# Swaps in a helical minibinder against the ribonuclease P protein component

The binder covers a largely helical surface of the ribonuclease P protein component from a Rhodocyclaceae bacterium. Hydrophobic and charged side chains mingle along this surface, which extends onto a strand and nearby loops. The binder has 70 residues and forms two helices.

Target sequence: MAENTRFRPGQRLHQASEFSAVFKNRRVLRSRLFDLHWRSSMPGQELQTSRLGLVIPKRLARRAVMRNLMKRIAREAFRHRLVMLPPMDLVLKLARKPALIPGEPGLVHPADKVFRQQLAEEIDALLLSLPGVAAHAVRADAPLKAD

Starting binder sequence: MLKKMTKEEERRFYQLQSQFFFSYRVFRRALERAAREGSGESAEELEILRRAFRESARAFFEFFQEREEE

The two are predicted to dock like this:
């Protein structure tokens, strides 16, 4: 009971076929570190809510603490924006090795506050770049909100 | 991996970064205000801010892609 109240299975992509469906849609927003793949509702079948899948390859983030940090930041950013997003399936994929500043080789520590801040803002910026976000946030059929 | 920046590229990087963070925060705050009842920008006003934010974000992130493909 308590585990179910904290668990959000409807917010996650579960099956490989669901991930594949998003990738085959070929719609992607790119940032410095991430590719955000997305698809909207299909004709005749509406999504109830947005869902998130994460792909963080070990070859780009060898340390488990780094991969877990990225997952936590991504899930928090997604949960924070869930009400503002039109229903979509999203796959956030790490596409490049983490770096704090471009062209500066070296170790990026997961505990670095600047790195964490840049990660969080980069992911949030990708989410806010999705089509329909501005219109969905206003909720045009909500008269109390839309003056 | 990205190459080291020249002085001109470094100036451009910080200019793009500053524009990105500014426009991102402006749009984010306006969006959050509109999501609250009884306040905030209209959908049209938000779309104008979103376009400005997307333009700055595109320019900033494309800076990295150009440098990788050299």
């Amino acid at each position: 009971m308590a585990e179910n109240t904290r668990f959000r299975p409807g917010q996650r992509l579960h099956q490989a076929s669901e991930f594949s469906a998003v990738f085959k849609n070929r719609r992607v927003l790119r940032s410095r570190l991430f590719d955000l793949h997305w698809r909207s509702s299909m004709p005749g079948q509406e999504l109830q809510t947005s869902r998130l899948g994460l792909v963080i390859p070990k070859r780009l983030a060898r340390r488990a603490v780094m991969r877990n940090l990225m997952k936590r930041i991504a899930r928090e950013a997604f949960r924070h924006r869930l009400v503002m997003l039109p229903p979509m399936d999203l796959v956030l994929k790490l596409a490049r090795k983490p770096a704090l500043i471009p062209g500066e080789p070296g170790l990026v520590h997961p505990a670095d506050k600047v790195f964490r801040q840049q990660l969080a803002e980069e992911i949030d910026a990708l989410l806010l770049s999705l089509p329909g976000v501005a219109a969905h946030a206003v909720r045009a059929d909500a008269p109390l909100k839309a003056d | 991996m990205l190459k080291k920046m020249t002085k001109e590229e470094e100036r451009r990087f910080y200019q793009l970064q500053s524009q990105f963070f500014f426009s991102y925060r402006v749009f984010r705050r306006a969006l959050e205000r509109a999501a609250r009842e009884g306040s905030g920008e209209s959908a049209e006003e938000l779309e104008i801010l979103r376009r400005a934010f997307r333009e700055s974000a595109r320019a900033f992130f494309e800076f990295f892609q150009e440098r990788e493909e050299e």

All structures and outcomes here are computed predictions, with no binding measurements behind them. Each variant is made from, and compared with, the working design: the best so far, initially the starting binder.

## Variant 1: L2Y+F20L+F64H

L2Y+F20L+F64H sharply reduces predicted binding, leaving no reliable pose. In the working design, binder F20 rests on target A125 and F64 on target R32 and P102, while L2 only grazes P102. Losing either phenylalanine could matter, but the effects cannot be separated.

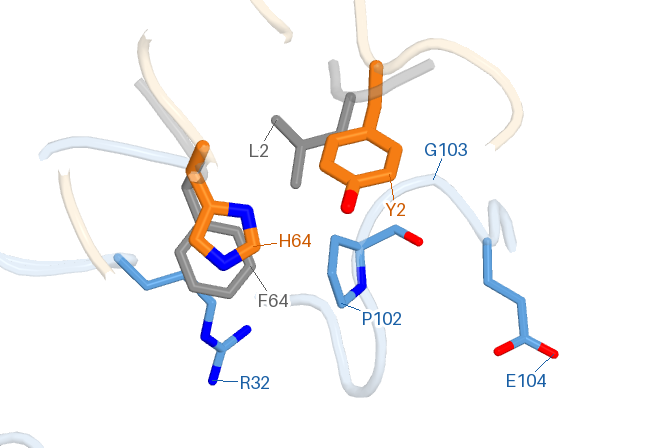
L2Y and F64H overlaid on the earlier pose near target R32 and P102, with old side chains gray, new ones orange and target residues blue. Only one of the repeated predictions is pictured each time, with dashes for its possible hydrogen bonds; only those that persist from model to model count as bonds in the text.

## Variant 2: K3H+R25S+E47R

With K3H+R25S+E47R, predicted binding is essentially unchanged. Binder positions 3 and 47 have only marginal contacts to begin with. Serine removes the salt bridge from binder R25 to target E121, suggesting that this pairing is dispensable.

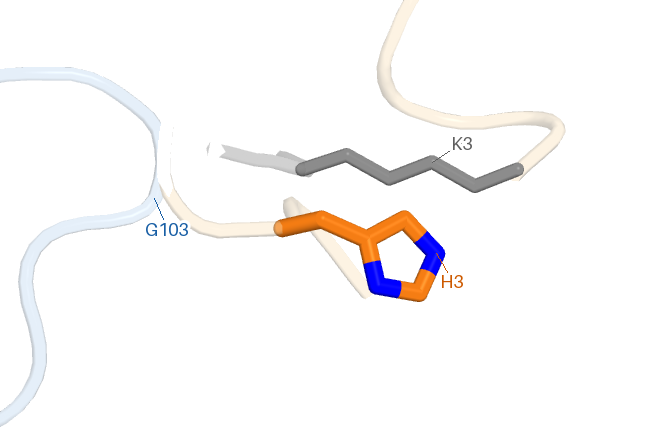
K3H beside target G103.

## Variant 3: E41Q+R54P+Q65E

Predicted binding is greatly reduced by E41Q+R54P+Q65E, and the binder's placement becomes uncertain. Binder E41 and Q65 are peripheral, whereas R54 lies against target S129. Proline lacks a backbone amide hydrogen and may disrupt helix 2 there.

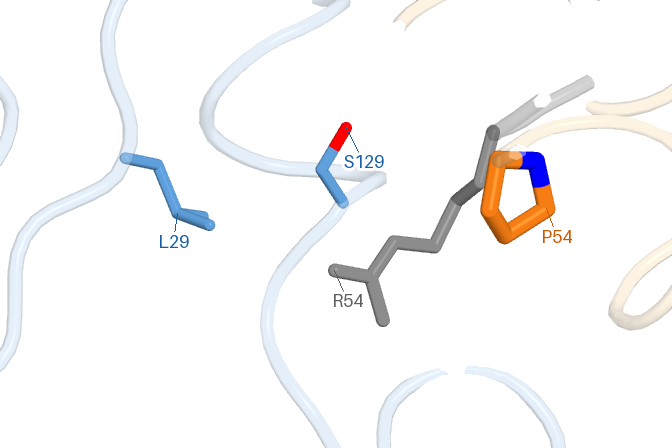
R54P overlaid on the earlier pose near target L29 and S129.

## Variant 4: F64Q

F64Q alone reduces predicted binding. The ring on binder helix 2 lies against target R32 and P102, while glutamine only brushes target S31 and R32. The pose shifts, and binder R50 loses its hydrogen bond to the target S129 backbone. This end of the helix appears to need a firm contact.

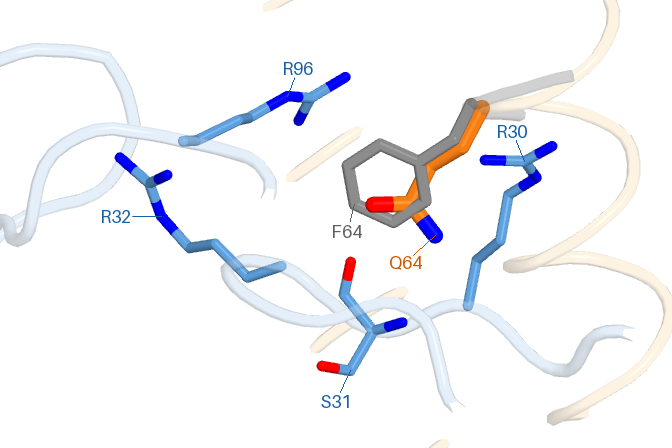
F64Q near target S31 and R32, with the old binder overlaid on the new pose.

## Variant 5: R28Y

R28Y gives reduced predicted binding. On binder helix 1, R28 sits near the like charge of target R81 but also covers target L128. Tyrosine meets R81 and gives up L128, a loss that may outweigh any relief from repulsion.

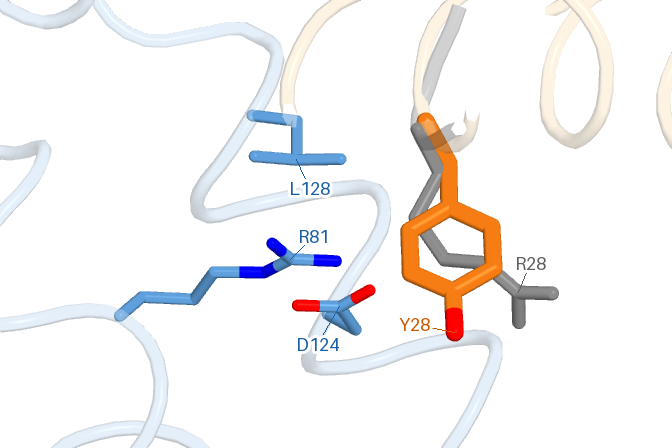
R28Y among target R81, D124 and L128.

## Variant 6: Y24R+A34P+F64Q

Y24R+A34P+F64Q leaves predicted binding much reduced, without a dependable pose. Binder Y24 normally contacts target E121, D124, A125 and L128 and hydrogen-bonds to D124. Arginine probably fits this patch poorly, although proline may also distort helix 1, and F64Q is already costly alone.

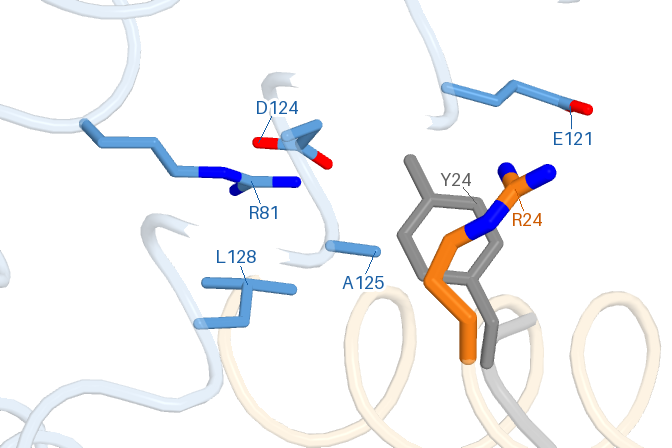
Y24R overlaid on the earlier pose among target E121, D124, A125 and L128.

## Variant 7: F21L

The single swap F21L strongly reduces predicted binding, and no clear pose emerges. On binder helix 1, F21 leans on target E121. That modest contact does not explain so large an effect.

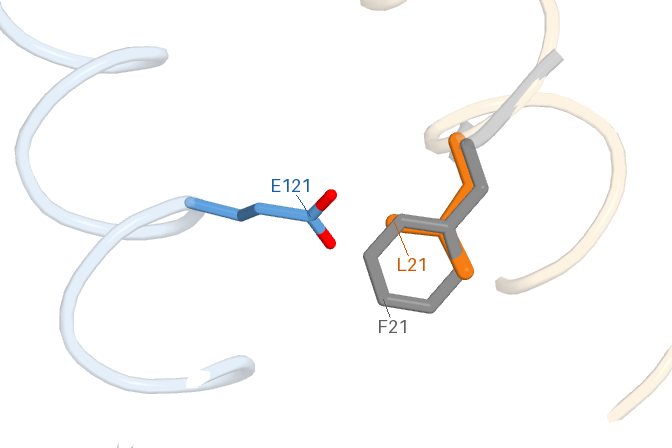
F21L overlaid on the earlier pose beside target E121.

## Variant 8: L46I+F61N+F64Y

For L46I+F61N+F64Y, predicted binding is severely reduced and the pose unresolved. Binder L46 only skims the target, but F61 covers target S31 and R32, next to binder F64. Small, polar asparagine may sacrifice that packing, though it is not tested alone.

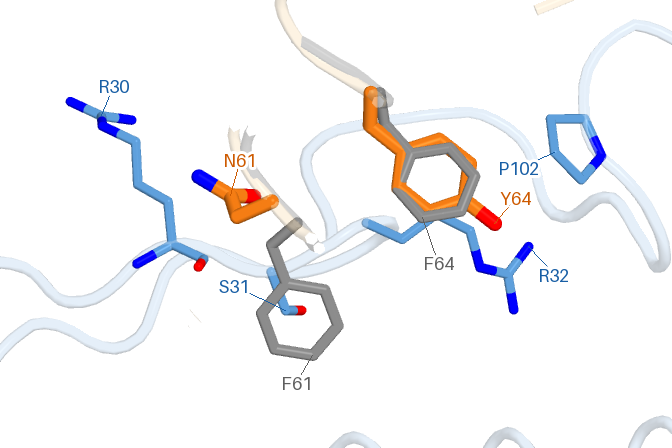
F61N and F64Y overlaid on the earlier pose near target S31, R32 and P102.

## Variant 9: K3L+S42F+R50I

K3L+S42F+R50I greatly reduces predicted binding, with no trustworthy placement. Binder loop residues K3 and S42 have little or no target contact, while R50 hydrogen-bonds to the backbone of target S129 and L130. An isoleucine side chain cannot make those bonds, a plausible cause.

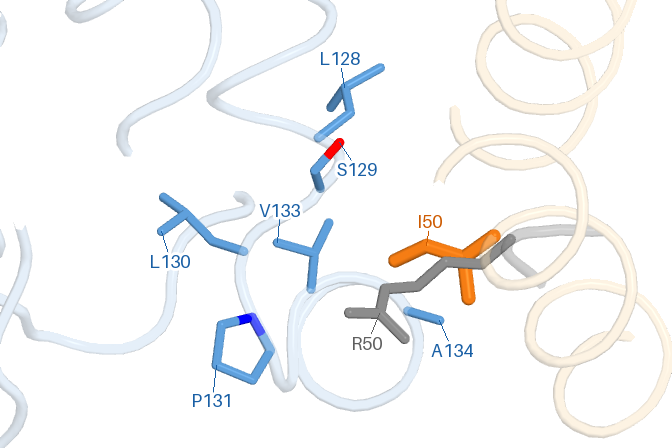
R50I overlaid on the earlier pose near target S129 and L130.

## Variant 10: F13Q+S42I+E47D

Predicted binding is reduced with F13Q+S42I+E47D. Binder F13 rests on target P102, but none of the new side chains holds a steady contact. The binder shifts and its R50 bond to target S129 disappears, perhaps because the ring against proline helps set the pose.

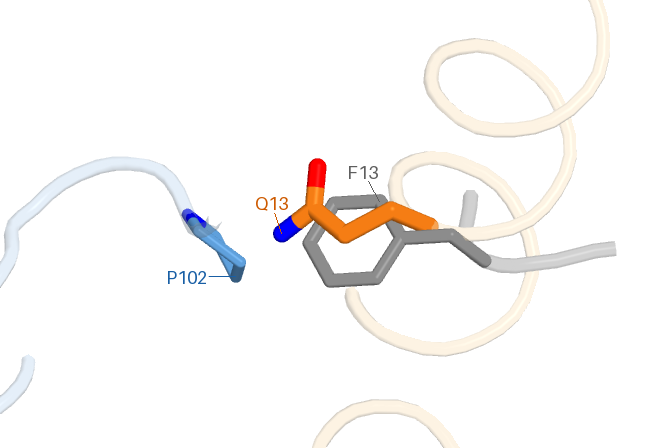
F13Q beside target P102.

## Variant 11: F13M+Q17I+F27L

F13M+Q17I+F27L brings a large reduction in predicted binding and no reliable pose. Binder Q17 hardly reaches the target, but F13 and F27 sit on target P102 and L128, respectively. Their replacements remain hydrophobic, hinting that shape matters too along helix 1.

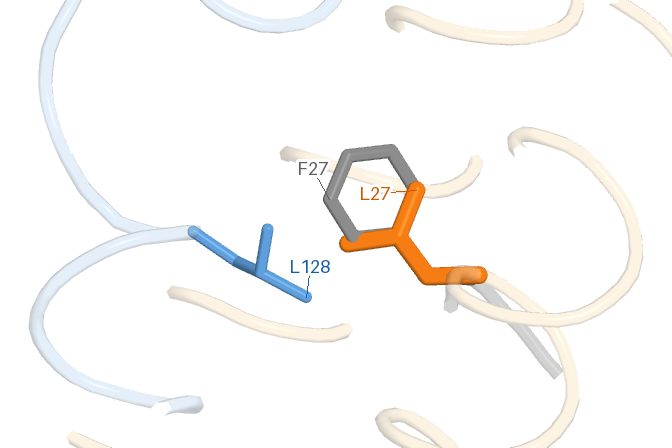
F27L overlaid on the earlier pose beside target L128.

## Variant 12: L2F+F21W+E47S

L2F+F21W+E47S leaves predicted binding about unchanged. Binder F2 settles against target R96 and P102, and binder L31 gains target A134. However, W21 only grazes target Q118 and E121, and S47 has no steady partner. Gains and losses may cancel. The starting binder remains the working design.

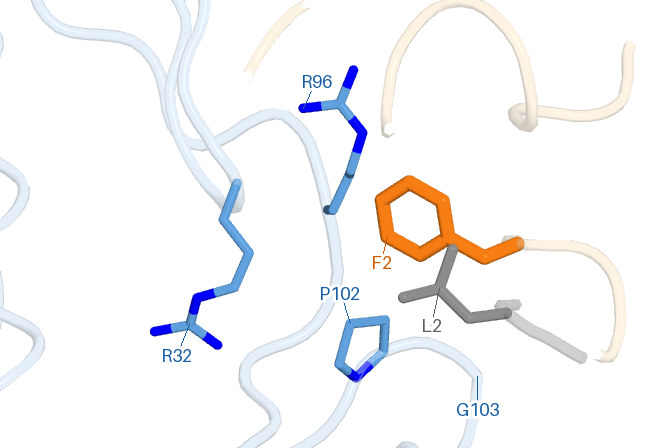
L2F near target R96 and P102.

## Variant 13: R50Q

R50Q improves predicted binding. On binder helix 2, arginine bonds to the backbone of target S129 and L130, whereas glutamine bonds to that of L128 and L130. Binder R54 now picks up the S129 backbone. The shorter, neutral amide seems to let both positions share these backbone groups. R50Q enters the working design.

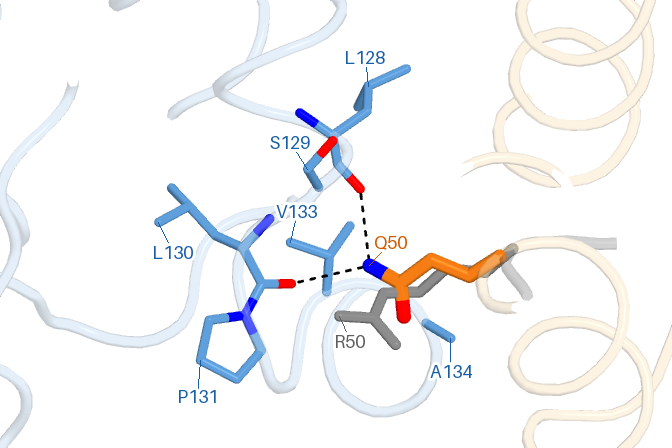
R50Q beside target L128, S129 and L130.

## Variant 14: F21R+A34R+A43L

Predicted binding is improved by F21R+A34R+A43L. Binder F21, by now scarcely touching target E121, gives way to an arginine that forms a salt bridge with it. R34 lies against target V138, which alanine only brushed. L43 extends its position's contact from V138 to target A134 and A135, while binder L46 loses A134. Charge pairing and fuller packing may both contribute, and all three swaps carry forward.

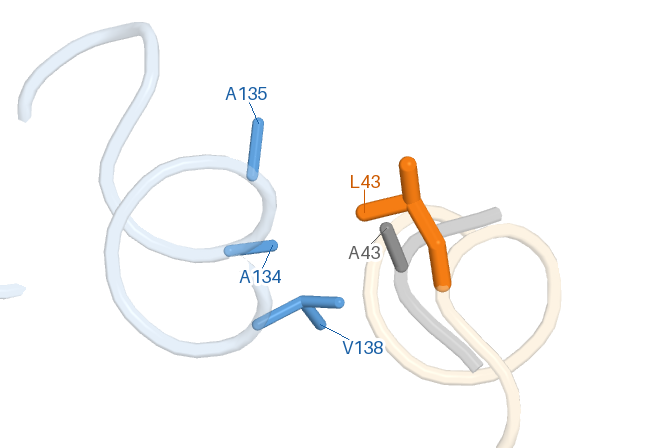
A43L near target A134, A135 and V138.

## Variant 15: L31K+R54I+R67Y

With L31K+R54I+R67Y, predicted binding is sharply reduced and the pose uncertain. Binder L31 nestles among target M84, V133 and A137, a hydrophobic patch likely to disfavor lysine's charge. R54I also removes a side chain able to hydrogen-bond to target S129, while binder R67 is marginal to the interface.

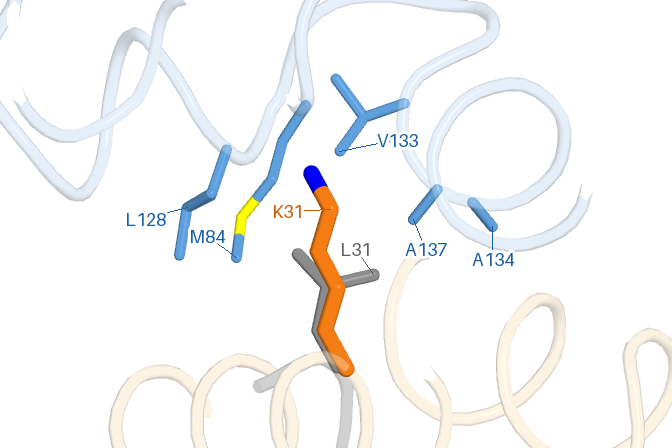
L31K overlaid on the earlier pose among target M84, V133 and A137.

## Variant 16: Q50M

Q50M reduces predicted binding. Methionine gives up the bonds to the target L128 and L130 backbone and merely skims target A134. Binder L31 loses target V133 and binder L43 loses target A135, though binder E32 gains a hydrogen bond to target H80. Since methionine and glutamine are similar in size, the polar amide probably makes the difference.

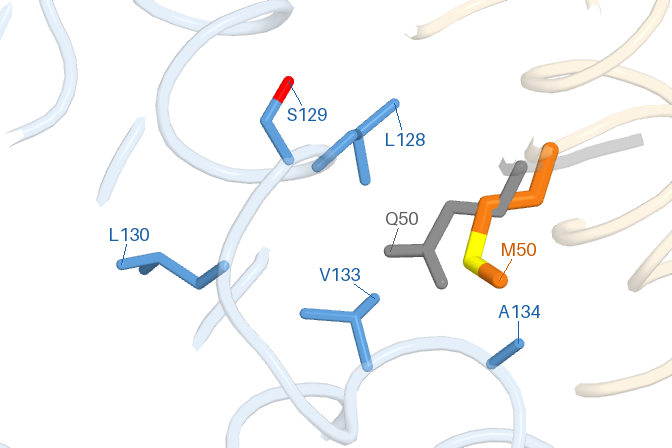
Q50M near target L128, L130 and A134.

## Variant 17: R54Q+F64Q+Q65R

R54Q+F64Q+Q65R yields improved predicted binding. Binder Q54 preserves the packing and backbone bond at target S129, and Q64 keeps target R32 but releases P102. Where Q65 made only glancing contact, R65 lies across target R30, S31, R32 and R96 and hydrogen-bonds to the S31 backbone, despite R96's like charge. Binder E68 gains a salt bridge with target R32, as binder F61 loses contact with that arginine.

The new contacts may compensate for F64Q, which is unfavorable alone in the starting binder, but no single swap can be credited. All three are kept.

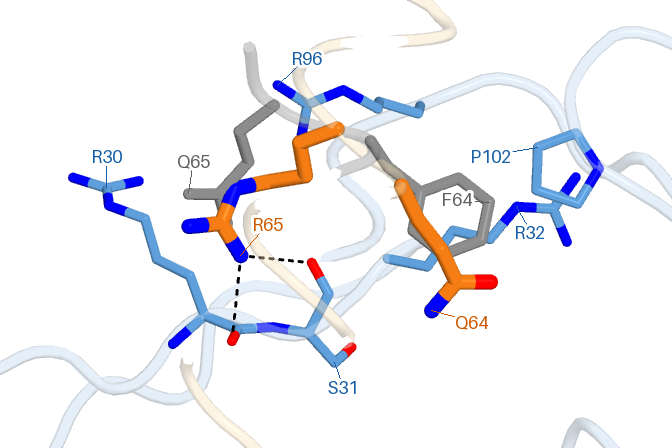
Q65R and F64Q near target R30, S31, R32 and R96.

## The final design and what the target wants

Variant 17 is the best design overall. It carries F21R+A34R+A43L+R50Q+R54Q+F64Q+Q65R, with a confidently modelled interface and predicted binding greatly improved over the start.

Final binder sequence: MLKKMTKEEERRFYQLQSQFRFSYRVFRRALERRAREGSGESLEELEILQRAFQESARAFFEFQREREEE

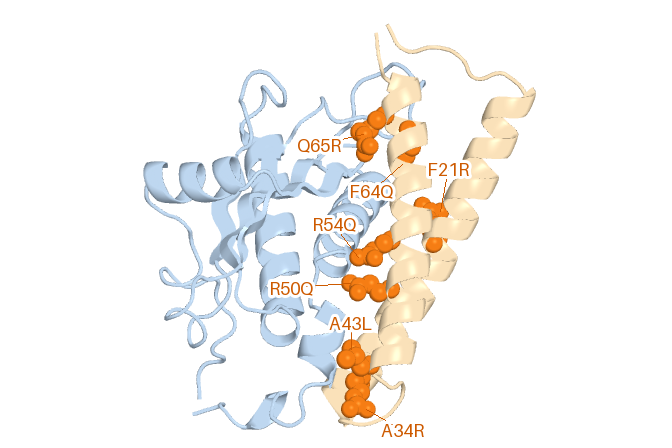
The final complex, with the target pale blue, the binder pale orange and side chains that differ from the start as orange spheres.

The predictions favor an aromatic center, with binder F20, Y24, F27 and F53 over target A125 and L128. Flanking it, binder F13 meets target P102, F61 meets target S31, and leucines at 31 and 43 cover the hydrophobic surface around target M84 and V133 to V138. Support for these comes from contacts and combined swaps.

Around that center, the predictions favor polar side chains. The clearest case is glutamine at binder position 50, bonding to the target backbone alongside another hydrogen-bond donor at 54. Binder R21, E32 and E68 pair with target E121, R81 and R32, respectively. The end of helix 2 appears to need a hold near target R32, through either F64 or the arrangement containing R65.

The predictions argue against prolines within the helices, charge at binder position 31, nonpolar residues at 50 and smaller replacements for the central aromatics, although most of these changes come bundled with others. A nearby like charge is not sufficient reason to remove an arginine: binder R28 and R65 each sit near one while packing against the target in the best predicted design.